# Design review of a minibinder against an integron gene cassette protein

The binder covered a patch of strands and loops on an integron gene cassette protein from Pseudomonadota, where a tryptophan and several aliphatic side chains lay among arginines and lysines. All structures and binding outcomes here came from prediction, and none was measured.

Target sequence: MANMQAKVELVTRIRNVLREGGLVEMVVWRLPQPVPPSPHAFKYRLAYVVDGERVVGFDNERGKGDHKHVGALECPYQFVDVDRLIDDFQIEVETWNNAH

Starting binder, 82 residues: QVRIEDLSEEEKIEYFAEFIEEAKEIYGELGYEEKVAILKEALEALRRGDRERKRELAERLEGFDDDILAYFLENHPEGVLQ

Backbone model:
Amino acid sequence: MANMQAKVELVTRIRNVLREGGLVEMVVWRLPQPVPPSPHAFKYRLAYVVDGERVVGFDNERGKGDHKHVGALECPYQFVDVDRLIDDFQIEVETWNNAH
Amino acid sequence: QVRIEDLSEEEKIEYFAEFIEEAKEIYGELGYEEKVAILKEALEALRRGDRERKRELAERLEGFDDDILAYFLENHPEGVLQ
């Protein structure tokens, strides 16, 4: 009966250089149950950092629920699943890179 | 791509310290206080290069069937036990 404690699982943890000065970080964890106020069991932080500044971010940390950051703007994010989260993040990163 | 083997020793320590901090925060939110205590000690042992203590702490995490231990040992050169 050892190890009956519910497990936290690491879904992904990636750190990649995308271009000179641009770093992509992705961390996604699956929890054994949702931690309020989140209605789902994933905890994540996805970030694109350019020259030391986060220019794109998706996270649900600090009790704020699912949200995203594009430059200085912060707004709610509709979480669907991990695959959609990663796709949405990648689209925002590509959009930023094309504009800059 | 950034490979762990290409990092300086200081960079490797910070990379793994960030990982341990992330795990510690999650376990704290879930109320897994024994794992939090282990991860606090792991950070201290990592930063001072205490290989014996890291091995001892890794064995305790293996008792929880914890994937974090496997990732930590696999991705930190000083954490590999022989």

The binder's first helix supplied most of the starting interface. Its Phe19 lay against target Leu10, Arg13 and Trp29, and its Ile26 against target Val8, Trp29 and Lys43. Binder Glu18, Glu22 and Glu29 formed salt bridges with target Arg15, Arg13 and Lys43, respectively.

Round 1. F19V and F64M were examined together, and predicted binding was enhanced. The smaller binder Val19 still reached target Leu10, Arg13 and Trp29, while Met64 grazed target Gln5 where Phe64 had made no lasting contact. Binder Glu22 gained a hydrogen bond to target Trp29, and Tyr27 one to the backbone of target Val8, although some packing was lost elsewhere. Less bulk may have let the helix settle differently, but neither substitution was isolated. Both were carried forward.

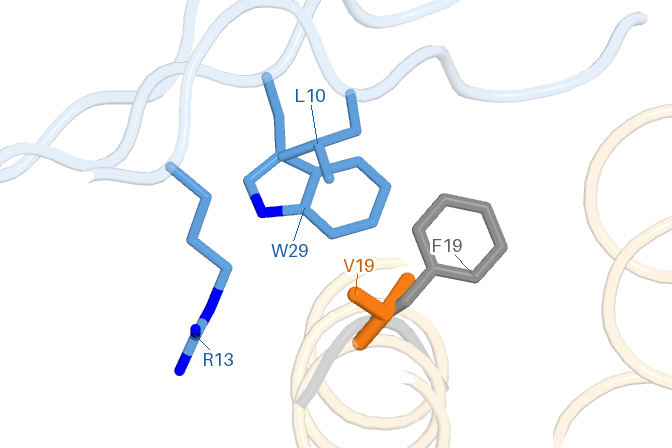
F19V beside target Leu10, Arg13 and Trp29, with the old binder overlaid on the new pose, the old side chain gray, the new one orange and target residues blue. Here and below, any dashes link polar atoms that lie close in one sampled model; the discussion ignores those that don't recur across predictions.

Round 2. A23L, I26V and L30S were predicted to be strongly affinity-reducing. In the running best, binder Ala23 rested on target Trp29, Ile26 on target Val8, Trp29, Leu31 and Lys43, and Leu30 on target Pro32 and Val35. The variant could not be placed reliably. Enlarging one side chain while trimming the others plausibly spoiled the fit of this hydrophobic stripe.

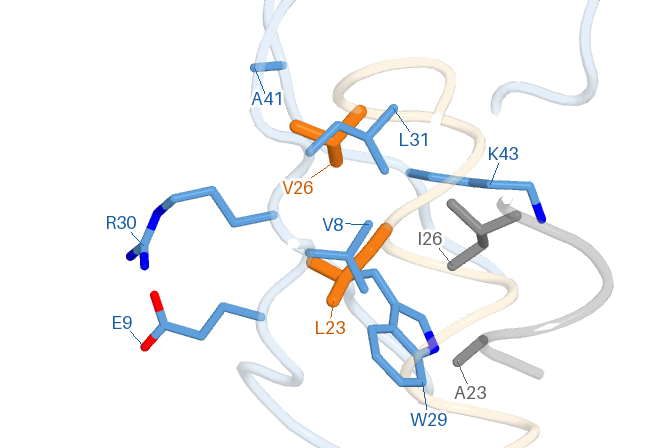
I26V and A23L overlaid on the earlier pose, near target Val8, Trp29, Leu31 and Lys43.

Round 3. With A23I, K35S and L73F, the binder was expected to bind less tightly. It adopted a different pose, in which Ile23 lacked alanine's contact with target Trp29 and Ser35 lacked lysine's light touch on target Gln5 and Ala6. Binder position 73 stayed out of steady contact. Isoleucine may have been too bulky for the original arrangement.

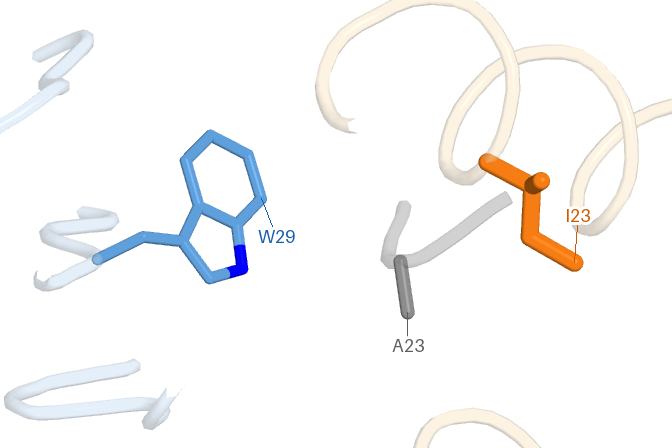
A23I shown with target Trp29.

Round 4. With Q1S and E62V in place, predicted binding was far weaker than for the running best. Binder Gln1 had only brushed target Asn16, and Glu62, in the third helix, had no steady partner, yet no dependable complex emerged. The contacts did not explain this loss.

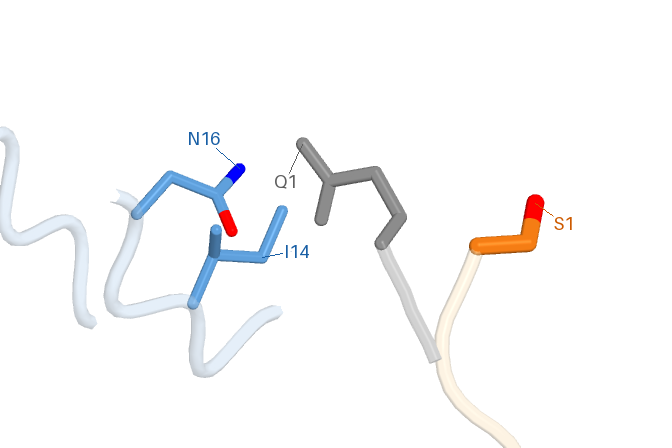
Q1S overlaid on the earlier pose, near target Ile14 and Asn16.

Round 5. Q1M, A23M and E29D greatly diminished predicted binding. Binder Gln1 and Glu29 had made only marginal contact with target Asn16 and Lys43, respectively, whereas Ala23 sat directly against target Trp29. A long methionine may have crowded that ring, though the variant's pose was too uncertain to show it.

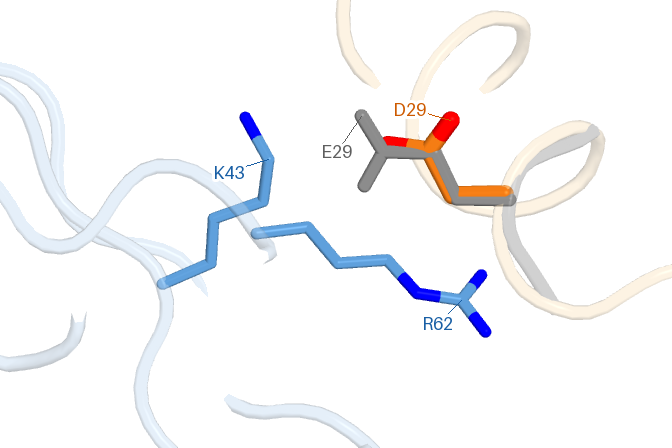
E29D overlaid on the earlier pose, near target Lys43 and Arg62.

Round 6. A23I, I26Q and Y32S were computed to be sharply affinity-reducing. They added bulk beside target Trp29, put a polar amide in place of binder Ile26's hydrophobic contacts, and removed a loop tyrosine that had skimmed target Gln5, Ala6, Pro32 and Gln33. No convincing pose remained, and any of these changes could have contributed.

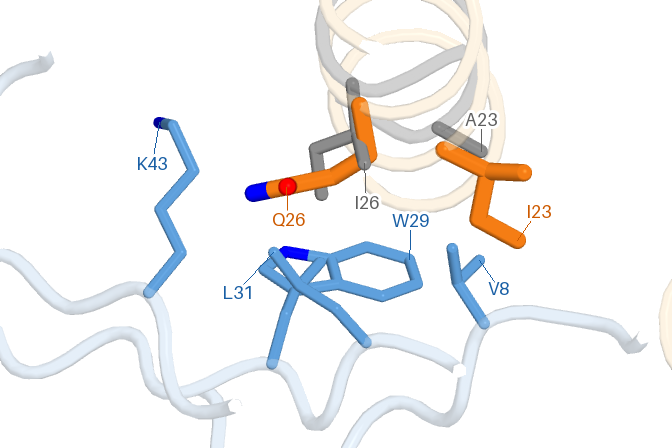
I26Q and A23I overlaid on the earlier pose, near target Val8, Trp29, Leu31 and Lys43.

Round 7. With A23V and E62V, the binder was expected to bind much less tightly. Of the replaced binder residues, only Ala23 had a steady contact, with target Trp29, and the variant had no well-defined placement. E62V was shared with round 4, which cast suspicion on it, perhaps because valine is less suited to a helix than glutamate.

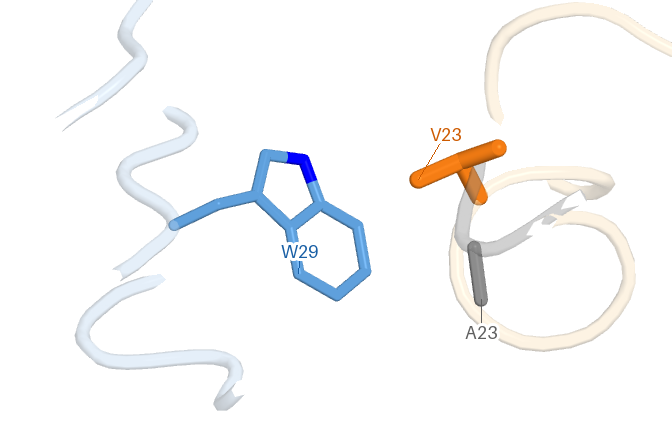
A23V shown with target Trp29.

Round 8. With Q1T, Y32I and D67E in place, modelled binding was far weaker than for the running best. Binder Gln1 and Tyr32 had been peripheral, but Asp67, in the fourth helix, had formed a salt bridge with target Lys7. Glutamate kept the charge but may have carried it too far out. Without a trustworthy pose, the cause stayed open.

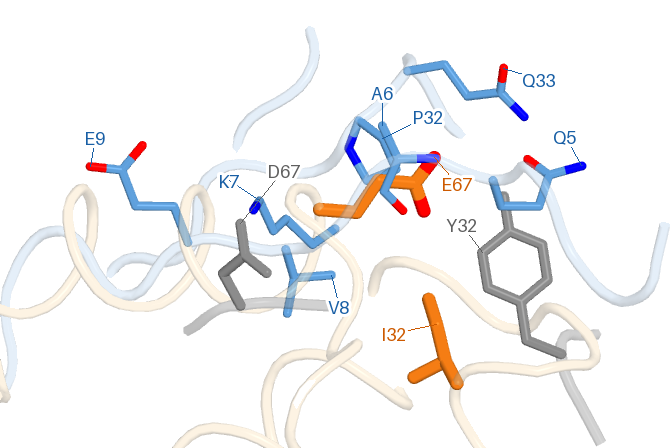
Y32I and D67E overlaid on the earlier pose, near target Gln5, Ala6, Lys7 and Pro32.

Round 9. E22R, E29K and K35M were examined, and predicted binding fell steeply. Binder Glu22 had paired with target Arg13 and hydrogen-bonded to target Trp29, while Glu29 lay near target Lys43 and Lys35 made only glancing contacts. The variant found no reliable pose. Turning acidic side chains basic probably set up repulsion from this positively charged surface.

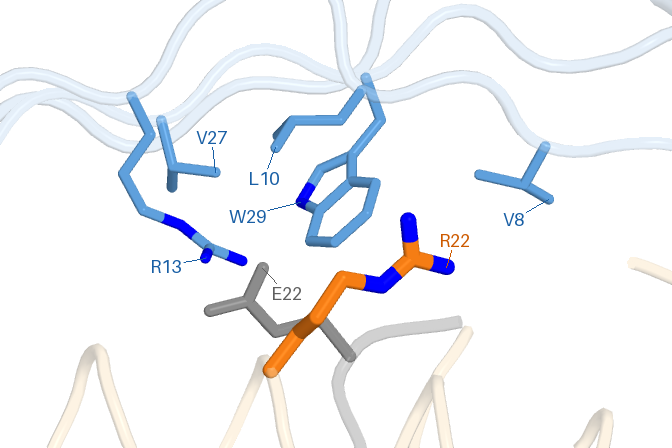
E22R shown with target Arg13, Val27 and Trp29.

Round 10. A23F, I26Y and E29Y were predicted to be strongly affinity-reducing. Aromatic rings replaced smaller binder side chains that had faced target Val8, Trp29, Leu31 and Lys43, and the complex could no longer be modelled with confidence. The added volume likely held the first helix off the target.

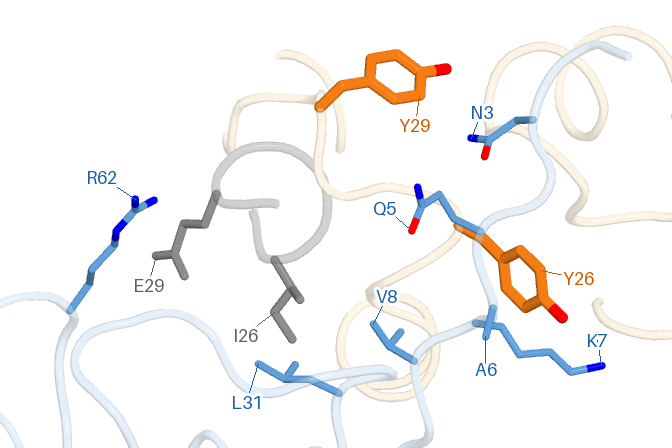
I26Y and E29Y overlaid on the earlier pose, near target Val8, Leu31 and Arg62.

Round 11. With A23V, K35E and D65V, the binder was expected to bind more tightly. Binder Val23 kept the contact with target Trp29 and also reached target Val8, suggesting that a small increase in size filled spare room. Binder Glu35 and Val65, like their predecessors, touched the target only lightly. Elsewhere, binder Glu25 gained a salt bridge to target Lys43, Tyr27 and Glu29 gained packing on target Ala6 and Val35, and Val19 left target Leu10. All three substitutions were kept, with none separately credited. Valine's acceptance at position 23 pointed further toward E62V as the trouble in round 7.

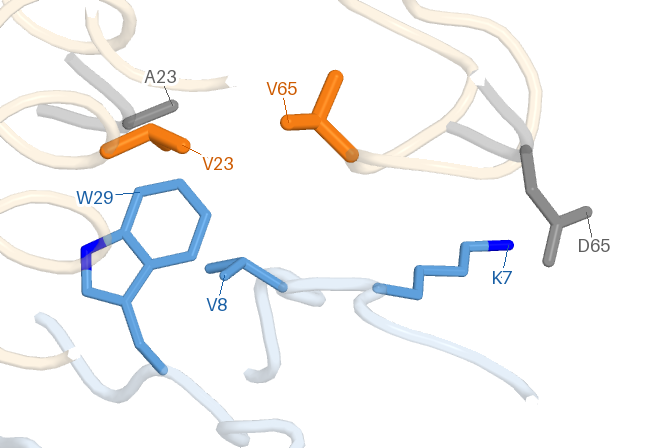
A23V and D65V shown with target Lys7, Val8 and Trp29.

Round 12. With V23W and E35L in place, predicted binding was much weaker than for the running best. Binder Val23 had fitted against target Val8 and Trp29, while Glu35 merely grazed target Ala6. No credible pose resulted, most plausibly because tryptophan overfilled the space that valine had occupied.

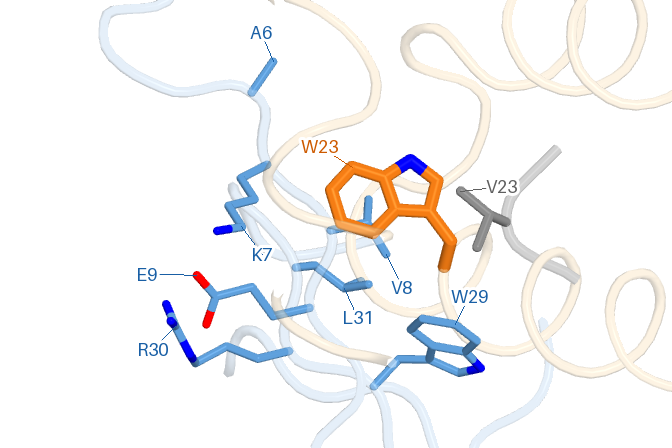
V23W overlaid on the earlier pose, near target Val8, Trp29 and Leu31.

Round 13. E18W, I68K and L73F greatly enhanced predicted binding. Binder Glu18, by then paired with target Arg13, gave way to a tryptophan lying across target Leu10, Arg13, Val27 and Trp29. A broad indole can cover hydrophobic side chains and stack against arginine, and binder positions 68 and 73 had no steady contact before or after, so Trp18 was the likeliest contributor, although it was never introduced alone. Binder Glu62 gained a backbone hydrogen bond with target Lys7. Binder Val19's packing and Glu22's salt bridge with target Arg13 were lost, as was binder Tyr27's hydrogen bond to the target Ala6 backbone. All three substitutions were carried forward.

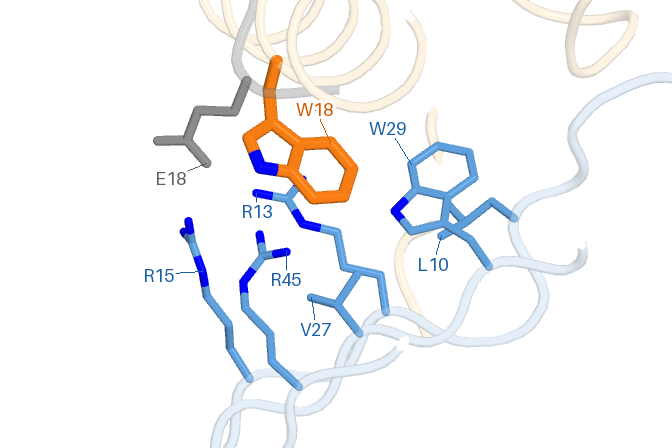
E18W shown with target Leu10, Arg13, Val27 and Trp29.

Round 14. Y15F and W18Y were computed to be strongly affinity-reducing. Binder Phe15 still leaned on target Arg13, but Tyr18 exchanged tryptophan's broad packing for a hydrogen bond to target Arg45. Binder Glu22 also lost its hydrogen bond to target Trp29. The new polar contact apparently could not replace the indole's coverage.

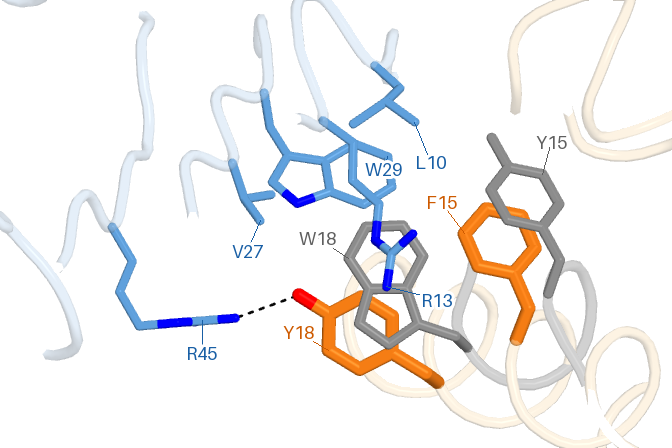
W18Y and Y15F shown with target Leu10, Arg13, Trp29 and Arg45.

Round 15. With E22D, E25R and Y27W, the binder was expected to bind far less tightly. Binder Glu22 had linked target Trp29 and Arg45, Glu25 had paired with target Lys43, and Tyr27 had rested on target Val8. Shorter reach, reversed charge and a larger ring were all possible causes, and the uncertain pose could not separate them.

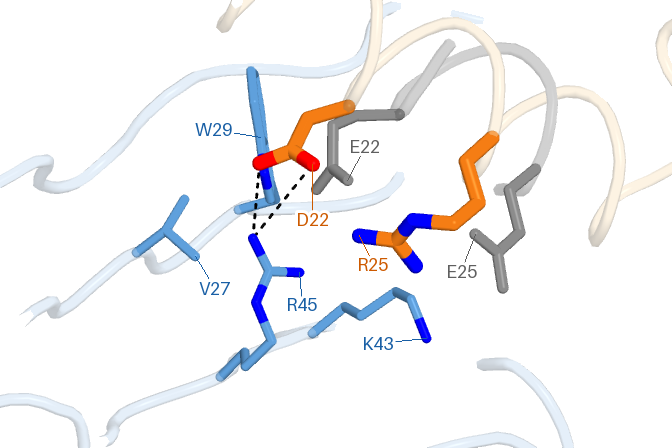
E22D and E25R shown with target Trp29, Lys43 and Arg45.

Round 16. With E62W and V65W in place, predicted binding was weaker than for the running best. Binder Trp62 lost the backbone hydrogen bond with target Lys7, and Trp65 only brushed target Val8, much as valine had. Binder Asp66 also lost its main-chain hydrogen bond with target Val8. The large rings may have disturbed this backbone pairing while adding little packing.

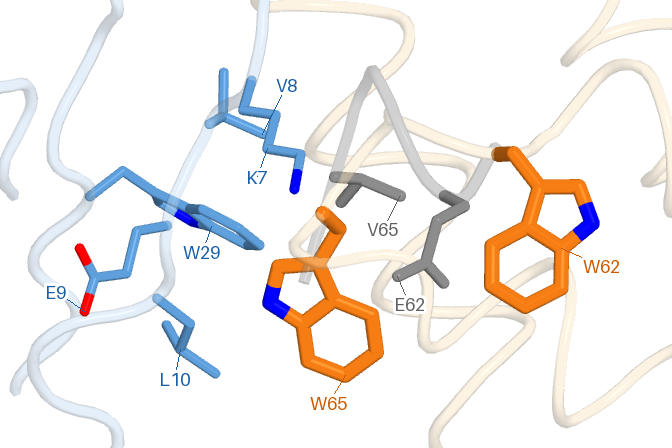
V65W and E62W shown with target Lys7, Val8 and Glu9.

Round 17. Y15K, W18K and I26M were examined, and predicted binding was greatly diminished. Binder Tyr15 and Trp18 had both lain against target Arg13, so the lysines probably replaced aromatic packing with repulsion. Flexible methionine may also have fitted target Val8, Trp29, Leu31 and Lys43 less well than isoleucine. The variant had no reliable placement.

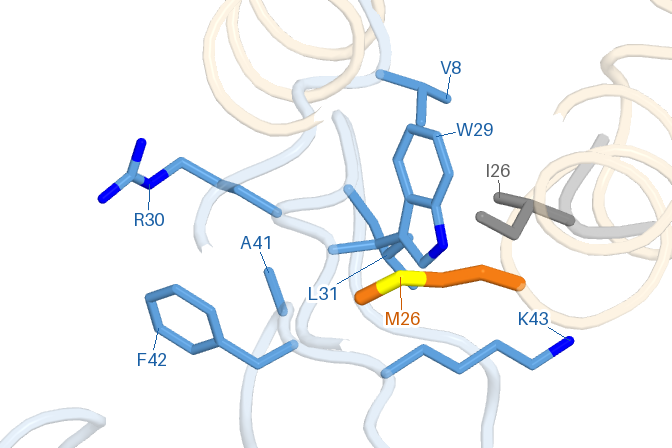
I26M overlaid on the earlier pose, near target Val8, Trp29, Leu31 and Lys43.

The best design overall came from round 13 and carried E18W, F19V, A23V, K35E, F64M, D65V, I68K and L73F. Its interface was modelled with confidence, and its predicted binding was far better than at the start.

Final binder: QVRIEDLSEEEKIEYFAWVIEEVKEIYGELGYEEEVAILKEALEALRRGDRERKRELAERLEGMVDDKLAYFFENHPEGVLQ

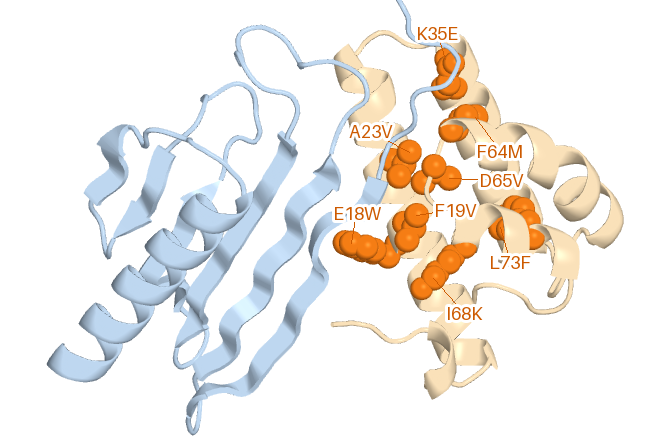
The whole final complex, with the target pale blue, the binder pale orange and side chains that differ from the start as orange spheres.

The predictions favored a helix with a closely fitted hydrophobic face over target Trp29 and Val8. On the binder, this meant tryptophan at 18, beside Tyr15, to cover the patch around target Arg13, and a small residue at 23, either alanine or valine. Binder Ile26, Tyr27 and Leu30 continued that face past target Val8 toward Pro32 and Val35.

They also favored acidic partners for the basic rim: binder Glu22 for target Arg45 and the Trp29 ring nitrogen, Glu25 and Glu29 for target Lys43, and Asp67 for target Lys7. Backbone hydrogen bonds joined binder positions 62, 64 and 66 to target Lys7 and Val8.

Because every round combined substitutions, the cautions for single positions remained inferences. The predictions argued against anything larger than valine at binder position 23, replacing Trp18 or Ile26, valine or tryptophan at 62, and positive charge on the binding face of the first helix.